# Fitting a Minibinder to a Phosphopantetheine-Binding Protein

We start with a 65-residue minibinder that lays two helices against our target, a phosphopantetheine-binding protein from Streptomyces lincolnensis, or possibly one domain of it.

The target: MDREFVEVVSSHLPFLNGRTLTASSSLRELGLDSMRSIDLLFALEDTFGASLPDEDLNDATFATAGSLWQALNAARTAAGAAGTAETAGSGT

The starting design: PSLEGLSPAQQERVANLMDFLYNYEMGMIRDAGIEDPEELERALEAVDERMVIDFDIIVEHYKRQ

The two are predicted to dock like this:
């Protein structure tokens, strides 16, 4: 998972308690309630310049940090294809 | 807050976010296993209160777009 993603997500998890966020970490068990989930979604969309499509707004996407990252990164990649400003962050 | 000033696409997004958050809240109640009817009623009322707050946050977010 991207380091910046981990930092943003970790700042919204009150029960992480200094543990390392992993792809399998349950967001709900780490304290992500409805209000925090919307704050997190908007923070991630702003940070990565992408919007999760409506079909990804579901429990499966928000189950773990890994599932959320996969959906966000897929949305980011699709947004990059539409604009050139987002290519600087792609992997090489 | 009102949806006035938001595009039709933004209004649809607001609705989809509210639906997601409601289902998220219902999942948490289901997982809590609340058996006392009065405790369940209070939990559901708390969900309604949070949905109002969540709606305000979402609408204000898109008005700043």
């Amino acid at each position: 998972m991207d380091r910046e993603f981990v930092e943003v997500v970790s700042s919204h998890l009150p029960f992480l308690n200094g543990r390392t966020l992993t792809a399998s970490s349950s967001l709900r068990e780490l304290g992500l309630d409805s209000m925090r989930s919307i704050d997190l979604l908007f923070a991630l969309e702003d940070t990565f310049g992408a919007s999760l499509p409506d079909e990804d707004l579901n429990d499966a996407t928000f189950a773990t940090a890994g599932s959320l990252w996969q959906a966000l990164n897929a949305a980011r990649t699709a947004a990059g294809a539409a604009g050139t400003a987002e290519t600087a962050g792609s992997g090489t | 807050p009102s949806l006035e000033g938001l595009s039709p696409a933004q209004q649809e997004r607001v609705a989809n976010l509210m639906d997601f958050l409601y289902n998220y809240e219902m999942g948490m109640i289901r997982d809590a296993g609340i058996e006392d009817p009065e405790e369940l009623e209070r939990a559901l009322e708390a969900v309604d209160e949070r949905m109002v707050i969540d709606f305000d946050i979402i609408v204000e977010h898109y008005k700043r777009q």

Helix 1 makes most of the contacts. Its Arg13 forms salt bridges with the target's Glu45 and Asp54, its Leu17 and Phe20 cover a hydrophobic stretch around the target's Leu57, and its Tyr24 and Glu25 meet the target's Ser34. Helix 2 lies across the target's Met35, Ile38 and Phe42.

All structures and binding outcomes here are computed estimates, and none has been measured. We compare each mutant with the baseline, the best design so far. Substitutions always refer to the binder.

## Binder positions 20 and 54

If we make F20R/I57M/Y62I, the binder is predicted to bind far worse. Phe20 lies against the target's Leu57, Asn58 and Phe62, whereas arginine only grazes the first two. Ile62 gives up tyrosine's contact with the target's Phe42, and Met57 slips off the target's Met35. Losing two aromatic rings is a plausible cause, though we cannot divide the blame.

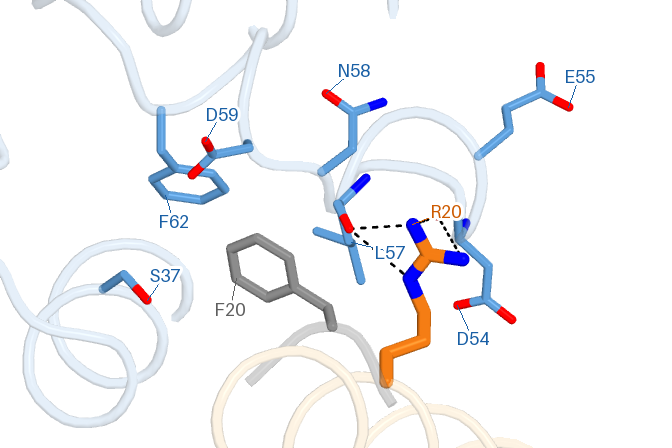
F20R near the target's Leu57, Asn58 and Phe62, with the old side chain gray, the new one orange and target residues blue. In every panel, a dashed line is a polar contact in that particular model; the text goes by what most predictions agree on, which may be fewer bonds.

D54N renders the binder more potent in the prediction, and becomes our baseline. Aspartate and asparagine both hydrogen-bond to the target's Ser34, so the contacts don't explain the gain. Perhaps a neutral amide is easier to bury than a charge, especially against an acidic target.

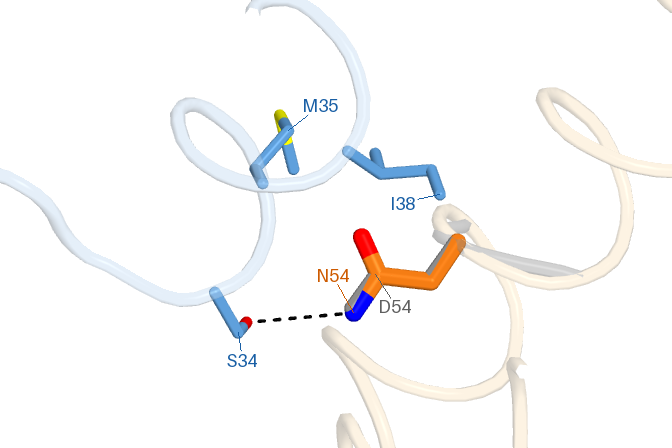
D54N beside the target's Ser34, Met35 and Ile38.

The N16A/F20R/R50F mutation severely compromises predicted affinity. This time Arg20 reaches the target's Leu57 and Phe62 and forms a salt bridge with its Asp59, while Phe50 settles on its Met35. But Ala16 cannot keep asparagine's hydrogen bond to the target's Asp54, and the binder's Tyr24 and Asp31 lose polar contacts too. The new contacts apparently fail to cover those losses.

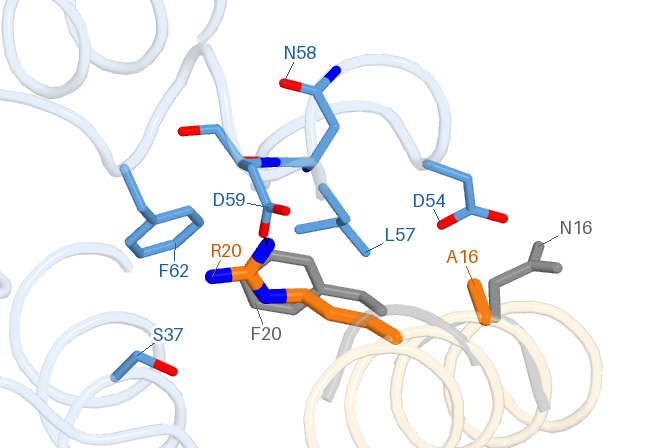
F20R and N16A, with the target's Asp54, Leu57, Asp59 and Phe62.

Next we compare F20L/R50E/N54D with the baseline, and its computed binding is far worse. Leu20 keeps phenylalanine's partners, though with a smaller side chain, and Glu50 gains a hydrogen bond to the target's Ser34. Asp54 bonds there too, but undoes the earlier improvement. Two added carboxylates so near the target's Asp33 may be costly.

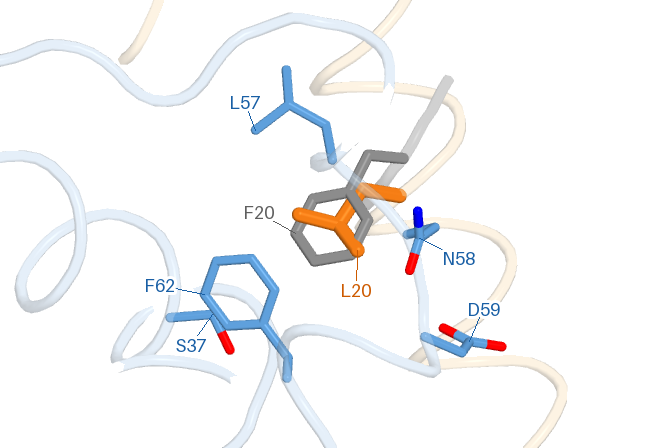
F20L facing the target's Leu57, Asn58 and Phe62.

## Around the target's Arg28 and Ser34

For the E25D mutant, predicted affinity falls. Glutamate both hydrogen-bonds to the target's Ser34 and rests against it. Aspartate, one carbon shorter, keeps the bond but loses the packing, which may account for the drop in this setting.

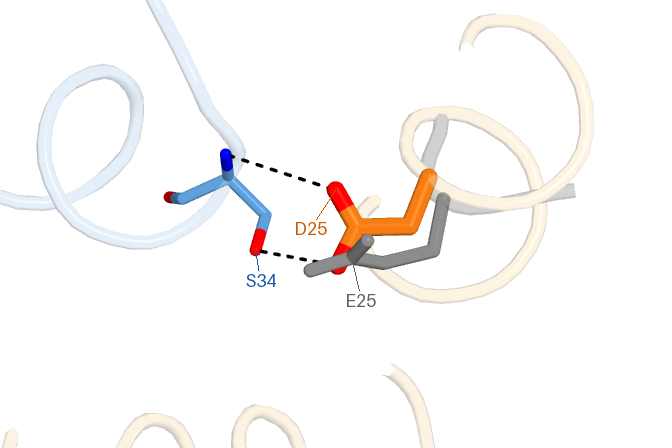
E25D next to the target's Ser34.

The Y24F/M28G/I57T form is expected to grip the target more tightly, so we carry all three substitutions forward. Phe24 retains the ring's contacts with the target's Arg28, Leu32, Asp33 and Ser34, but has no hydroxyl to bond to the Leu32 backbone. Gly28 gives up methionine's contact with the target's Asp33, and Thr57, like isoleucine, merely brushes the surface. Even the binder's Asp31 loses its salt bridge to Arg28. The contacts offer no clear reason for this gain.

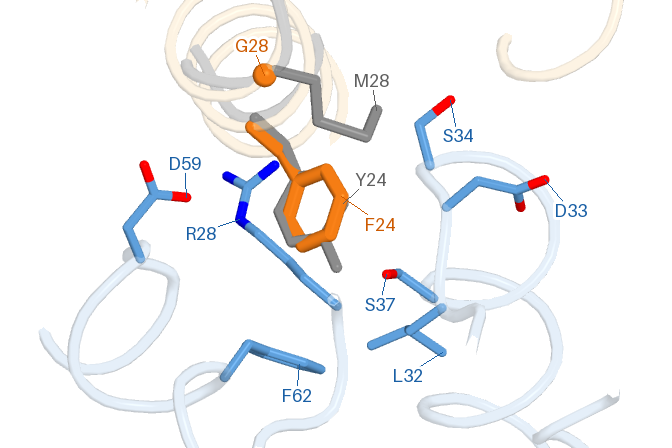
Y24F and M28G, with the target's Arg28, Leu32, Asp33 and Ser34.

If we make E25D on this new baseline, the binder is predicted to bind about equally well. Now aspartate keeps the packing on the target's Ser34 and adds a hydrogen bond to its backbone. The binder's Phe24 trades Ser34 for the target's Phe62, and the Asp31 salt bridge returns. We keep glutamate for now, but notice that the same substitution fares differently with different neighbors.

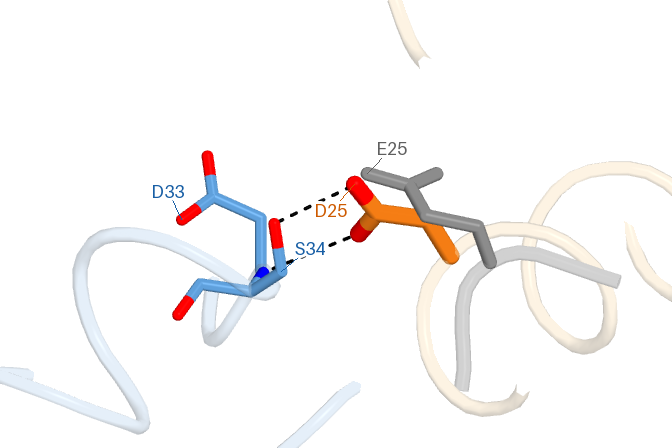
E25D with the target's Asp33 and Ser34.

## The hydrophobic face around the target's Ile38

F20Y/L21I/I58L/Y62M renders the binder far less potent in the model. Tyr20 adds a hydrogen bond to the target's Ser37, and Leu58 keeps isoleucine's partners. However, Ile21 loses contact with the target's Ser34, Met62 leaves its Phe42, and the binder's Asn54 no longer bonds to Ser34. Individually conservative changes may together disturb how the helices sit.

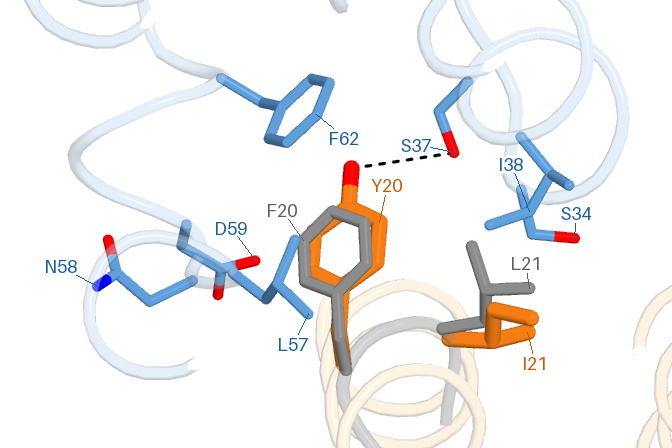
F20Y and L21I near the target's Ser34, Ser37, Ile38 and Leu57.

The L21A/N23R/E38A/T57R mutation compromises predicted affinity. Arg23 gains a hydrogen bond to the backbone of the target's Leu57, and Arg57 pairs with its Asp39. Ala21 gives up leucine's packing on the target's Ser34 and Ile38, although the binder's Phe20 now reaches Ile38. Position 38 of the binder makes no lasting contact either way. No single culprit stands out, but extra polar links clearly don't guarantee a gain.

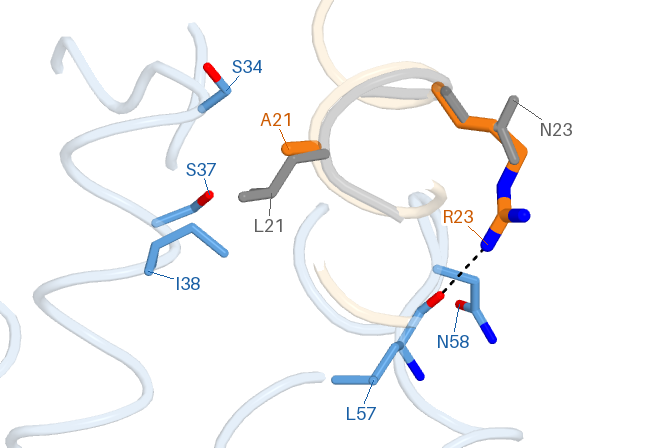
L21A and N23R, with the target's Ser34, Ile38, Leu57 and Asn58.

When we set L17F against the baseline, its computed binding is roughly equivalent. The ring keeps leucine's contacts with the target's Ile38, Phe42 and Leu57 and adds Leu41. This patch seems to have room for a larger hydrophobic group without rewarding it, so leucine stays.

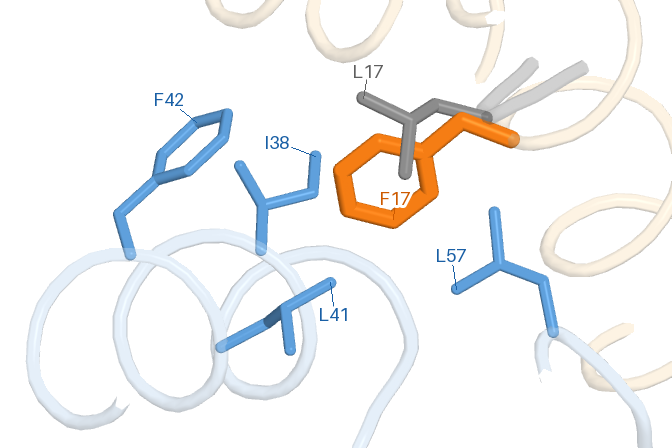
L17F among the target's Ile38, Leu41, Phe42 and Leu57.

## Along the target's Leu32 to Met35

For the L21A/F24W/E25D/A46S mutant, predicted affinity rises, and this set becomes the baseline. Trp24 keeps phenylalanine's partners, extends to the target's Asp59 and Phe62, and restores a hydrogen bond to its Leu32 backbone, as an indole NH can. Asp25 bonds to both the side chain and backbone of the target's Ser34. Ala21 makes little contact, and Ser46 has no steady partner. Tryptophan is an appealing explanation, perhaps helped by the space alanine leaves, but nothing isolates it.

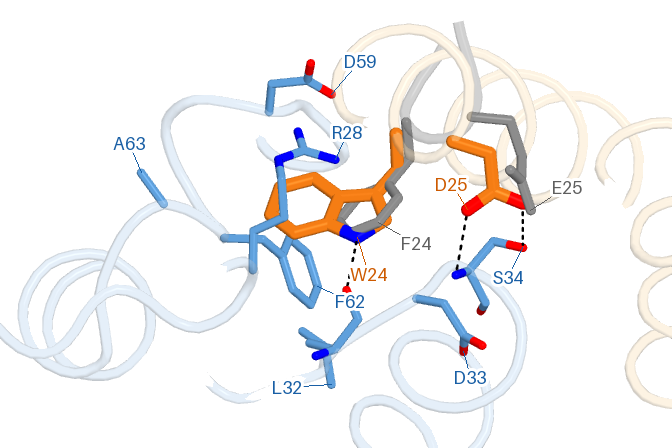
F24W and E25D, with the target's Arg28, Leu32, Ser34, Asp59 and Phe62.

The N23Y/D25H/R50A form is expected to grip less tightly. His25 still bonds to the target's Ser34 but loses aspartate's link to the backbone, where a carboxylate is well suited to accept a hydrogen bond. Ala50 gives up arginine's packing on the target's Met35, while Tyr23, like asparagine, only skims its Asp59. Either loss could contribute.

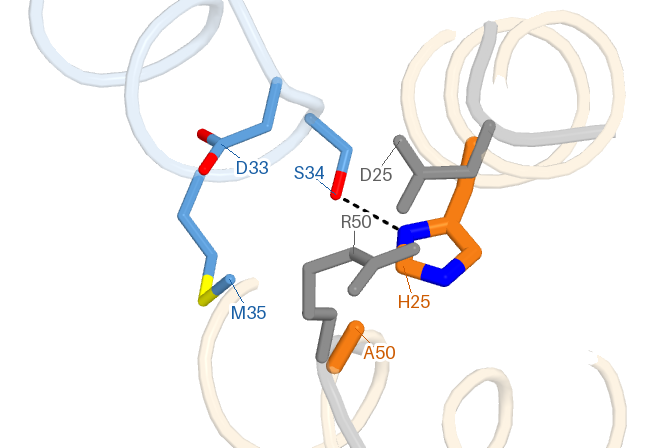
D25H and R50A beside the target's Asp33, Ser34 and Met35.

If we make N54F alone, predicted binding becomes far worse. In this baseline, Asn54 bonds to the target's Ser34 and lies against its Met35. Phenylalanine touches both but cannot make the bond. The binder's Asp25 also loses its backbone bond and packing at Ser34, and Arg50 comes off Met35. The site appears to need a compact polar group, and a ring may crowd its neighbors.

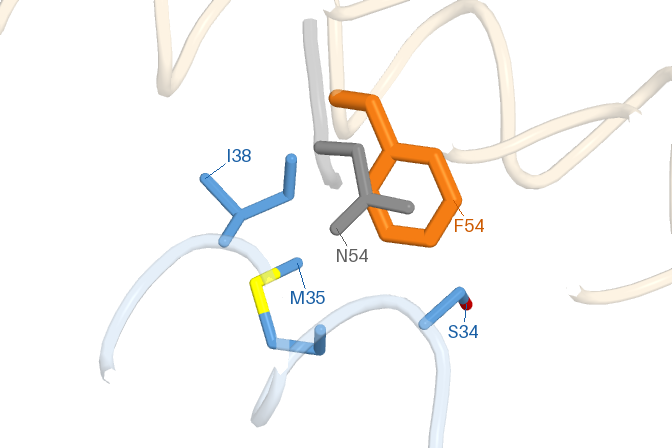
N54F against the target's Ser34, Met35 and Ile38.

D25N/G28A/R50Y/I58A renders the binder far less potent, by our estimate. Asn25 keeps only a side-chain bond to the target's Ser34, and the binder's Trp24 loses its hydrogen bonds to the target's Arg28 and Leu32. Ala58 still touches the target's Phe42 but falls short of Ile38. Tyr50 preserves the contact with the target's Met35, and Ala28 has no steady partner. Both helices seem to lose some hold.

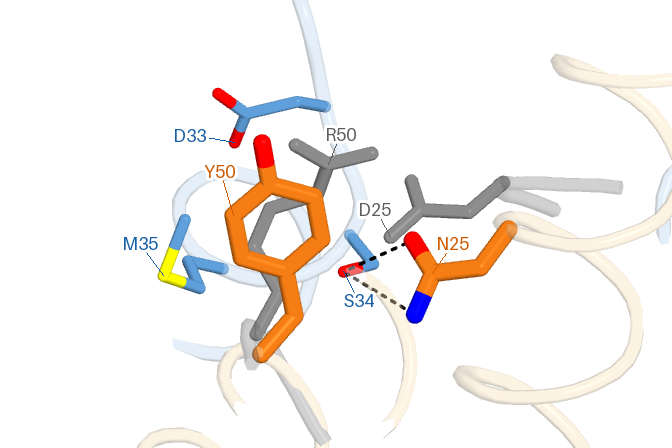
D25N and R50Y near the target's Asp33, Ser34 and Met35.

## The target's acidic patch and the binder's flanks

The R13Y/N16Y/L17I/G27Q mutation lowers predicted affinity. Tyr13 hydrogen-bonds to the target's Glu45 and Leu52 backbone, but cannot replace arginine's salt bridges to Glu45 and Asp54. Tyr16 also drops asparagine's hydrogen bond to that Asp54. Ile17 swaps the target's Leu57 for Leu41, and Gln27 gains contact with its Arg28. Leaving the acidic patch without a positive partner is a likely cost.

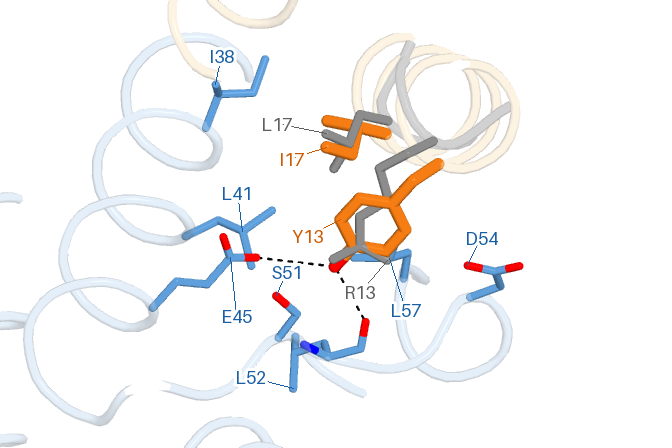
R13Y and L17I, with the target's Ile38, Leu41, Glu45, Asp54 and Leu57.

Compared with the baseline, R13T/N54L/I58W/H61V is computed to bind far worse. Short, neutral Thr13 loses arginine's whole network around the target's Glu45 and Asp54. Leu54 cannot hydrogen-bond to the target's Ser34, and both Trp58 and Val61 lose contact with its Phe42. Three parts of the interface suffer together, so we cannot weigh them separately.

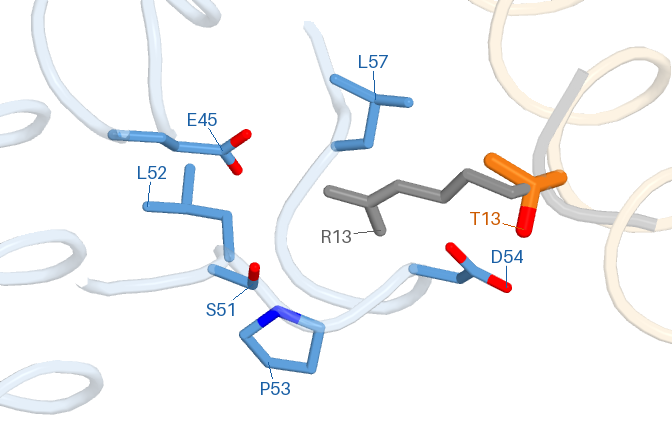
R13T facing the target's Glu45, Ser51, Leu52 and Asp54.

For the N23A mutant, predicted affinity stays about level, and the baseline is unchanged. Asparagine and alanine each make only glancing contact with the target's Asp59, so this amide seems to contribute little.

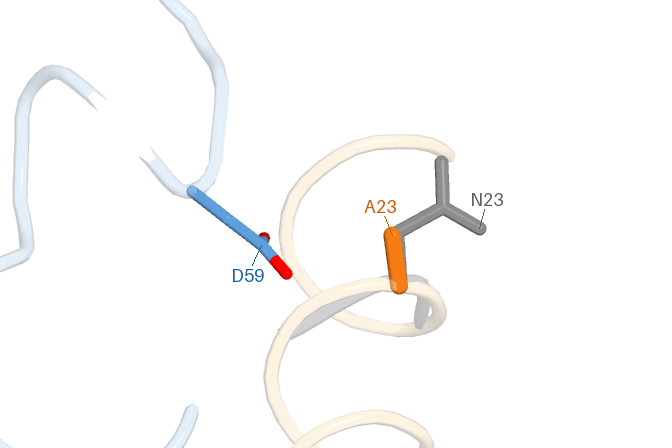
N23A near the target's Asp59.

The R50S/N54V/Y62W form is expected to grip far less tightly. Val54 touches the target's Ser34 and Met35 but lacks asparagine's hydrogen bond, echoing phenylalanine and leucine. Ser50 loses contact with Met35, as does the binder's Ile53, although Thr57 picks it up. Trp62 stays on the target's Phe42, so the contacts point more toward the region around Ser34 and Met35.

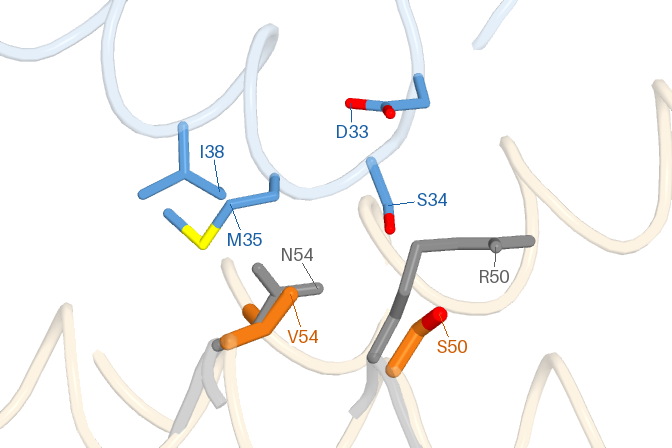
N54V and R50S, with the target's Asp33, Ser34, Met35 and Ile38.

## What this target wants

Our best design carries L21A/Y24W/E25D/M28G/A46S/D54N/I57T. It is predicted to bind far better than the start, and its interface is modelled with confidence.

Its sequence: PSLEGLSPAQQERVANLMDFAYNWDMGGIRDAGIEDPEELERALESVDERMVINFDTIVEHYKRQ

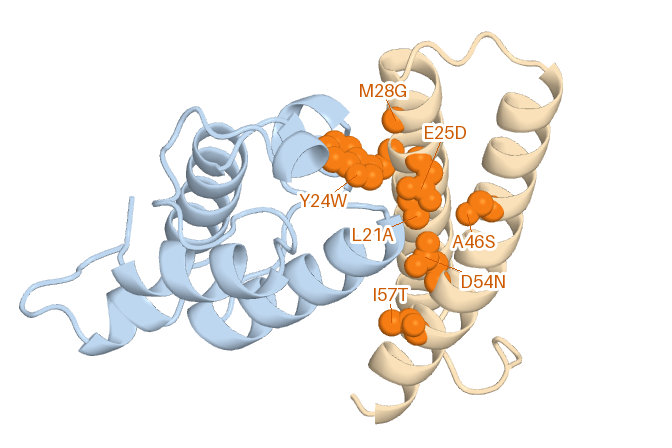
The final complex, with the target pale blue, the binder pale orange and side chains that differ from the start as orange spheres.

The predictions favor compact polar partners for the target's Ser34. The clearest evidence is at binder position 54, where neutral asparagine beats both aspartate and phenylalanine in single substitutions. Position 25 suits a carboxylate, with the better length depending on its neighbors. Beside it, position 24 suits a large aromatic, and the best design's tryptophan spans the target's Arg28 to Phe62.

They also favor keeping the binder's Arg13 and Asn16 against the target's Glu45 and Asp54, and leucine or phenylalanine at position 17 on the hydrophobic face. The binder's Phe20 covers the target's Leu57 and Phe62, its Arg50 and Ile53 rest on Met35, and its Ile58, His61 and Tyr62 surround Phe42. Every mutant altering binder positions 13, 20, 50, 58 or 62 does worse, though always alongside other substitutions. Position 23 tolerates alanine.

On these predictions, avoid hydrophobic side chains at binder position 54, avoid removing the positive charge at 13, and be wary of trading established packing for an extra salt bridge or hydrogen bond.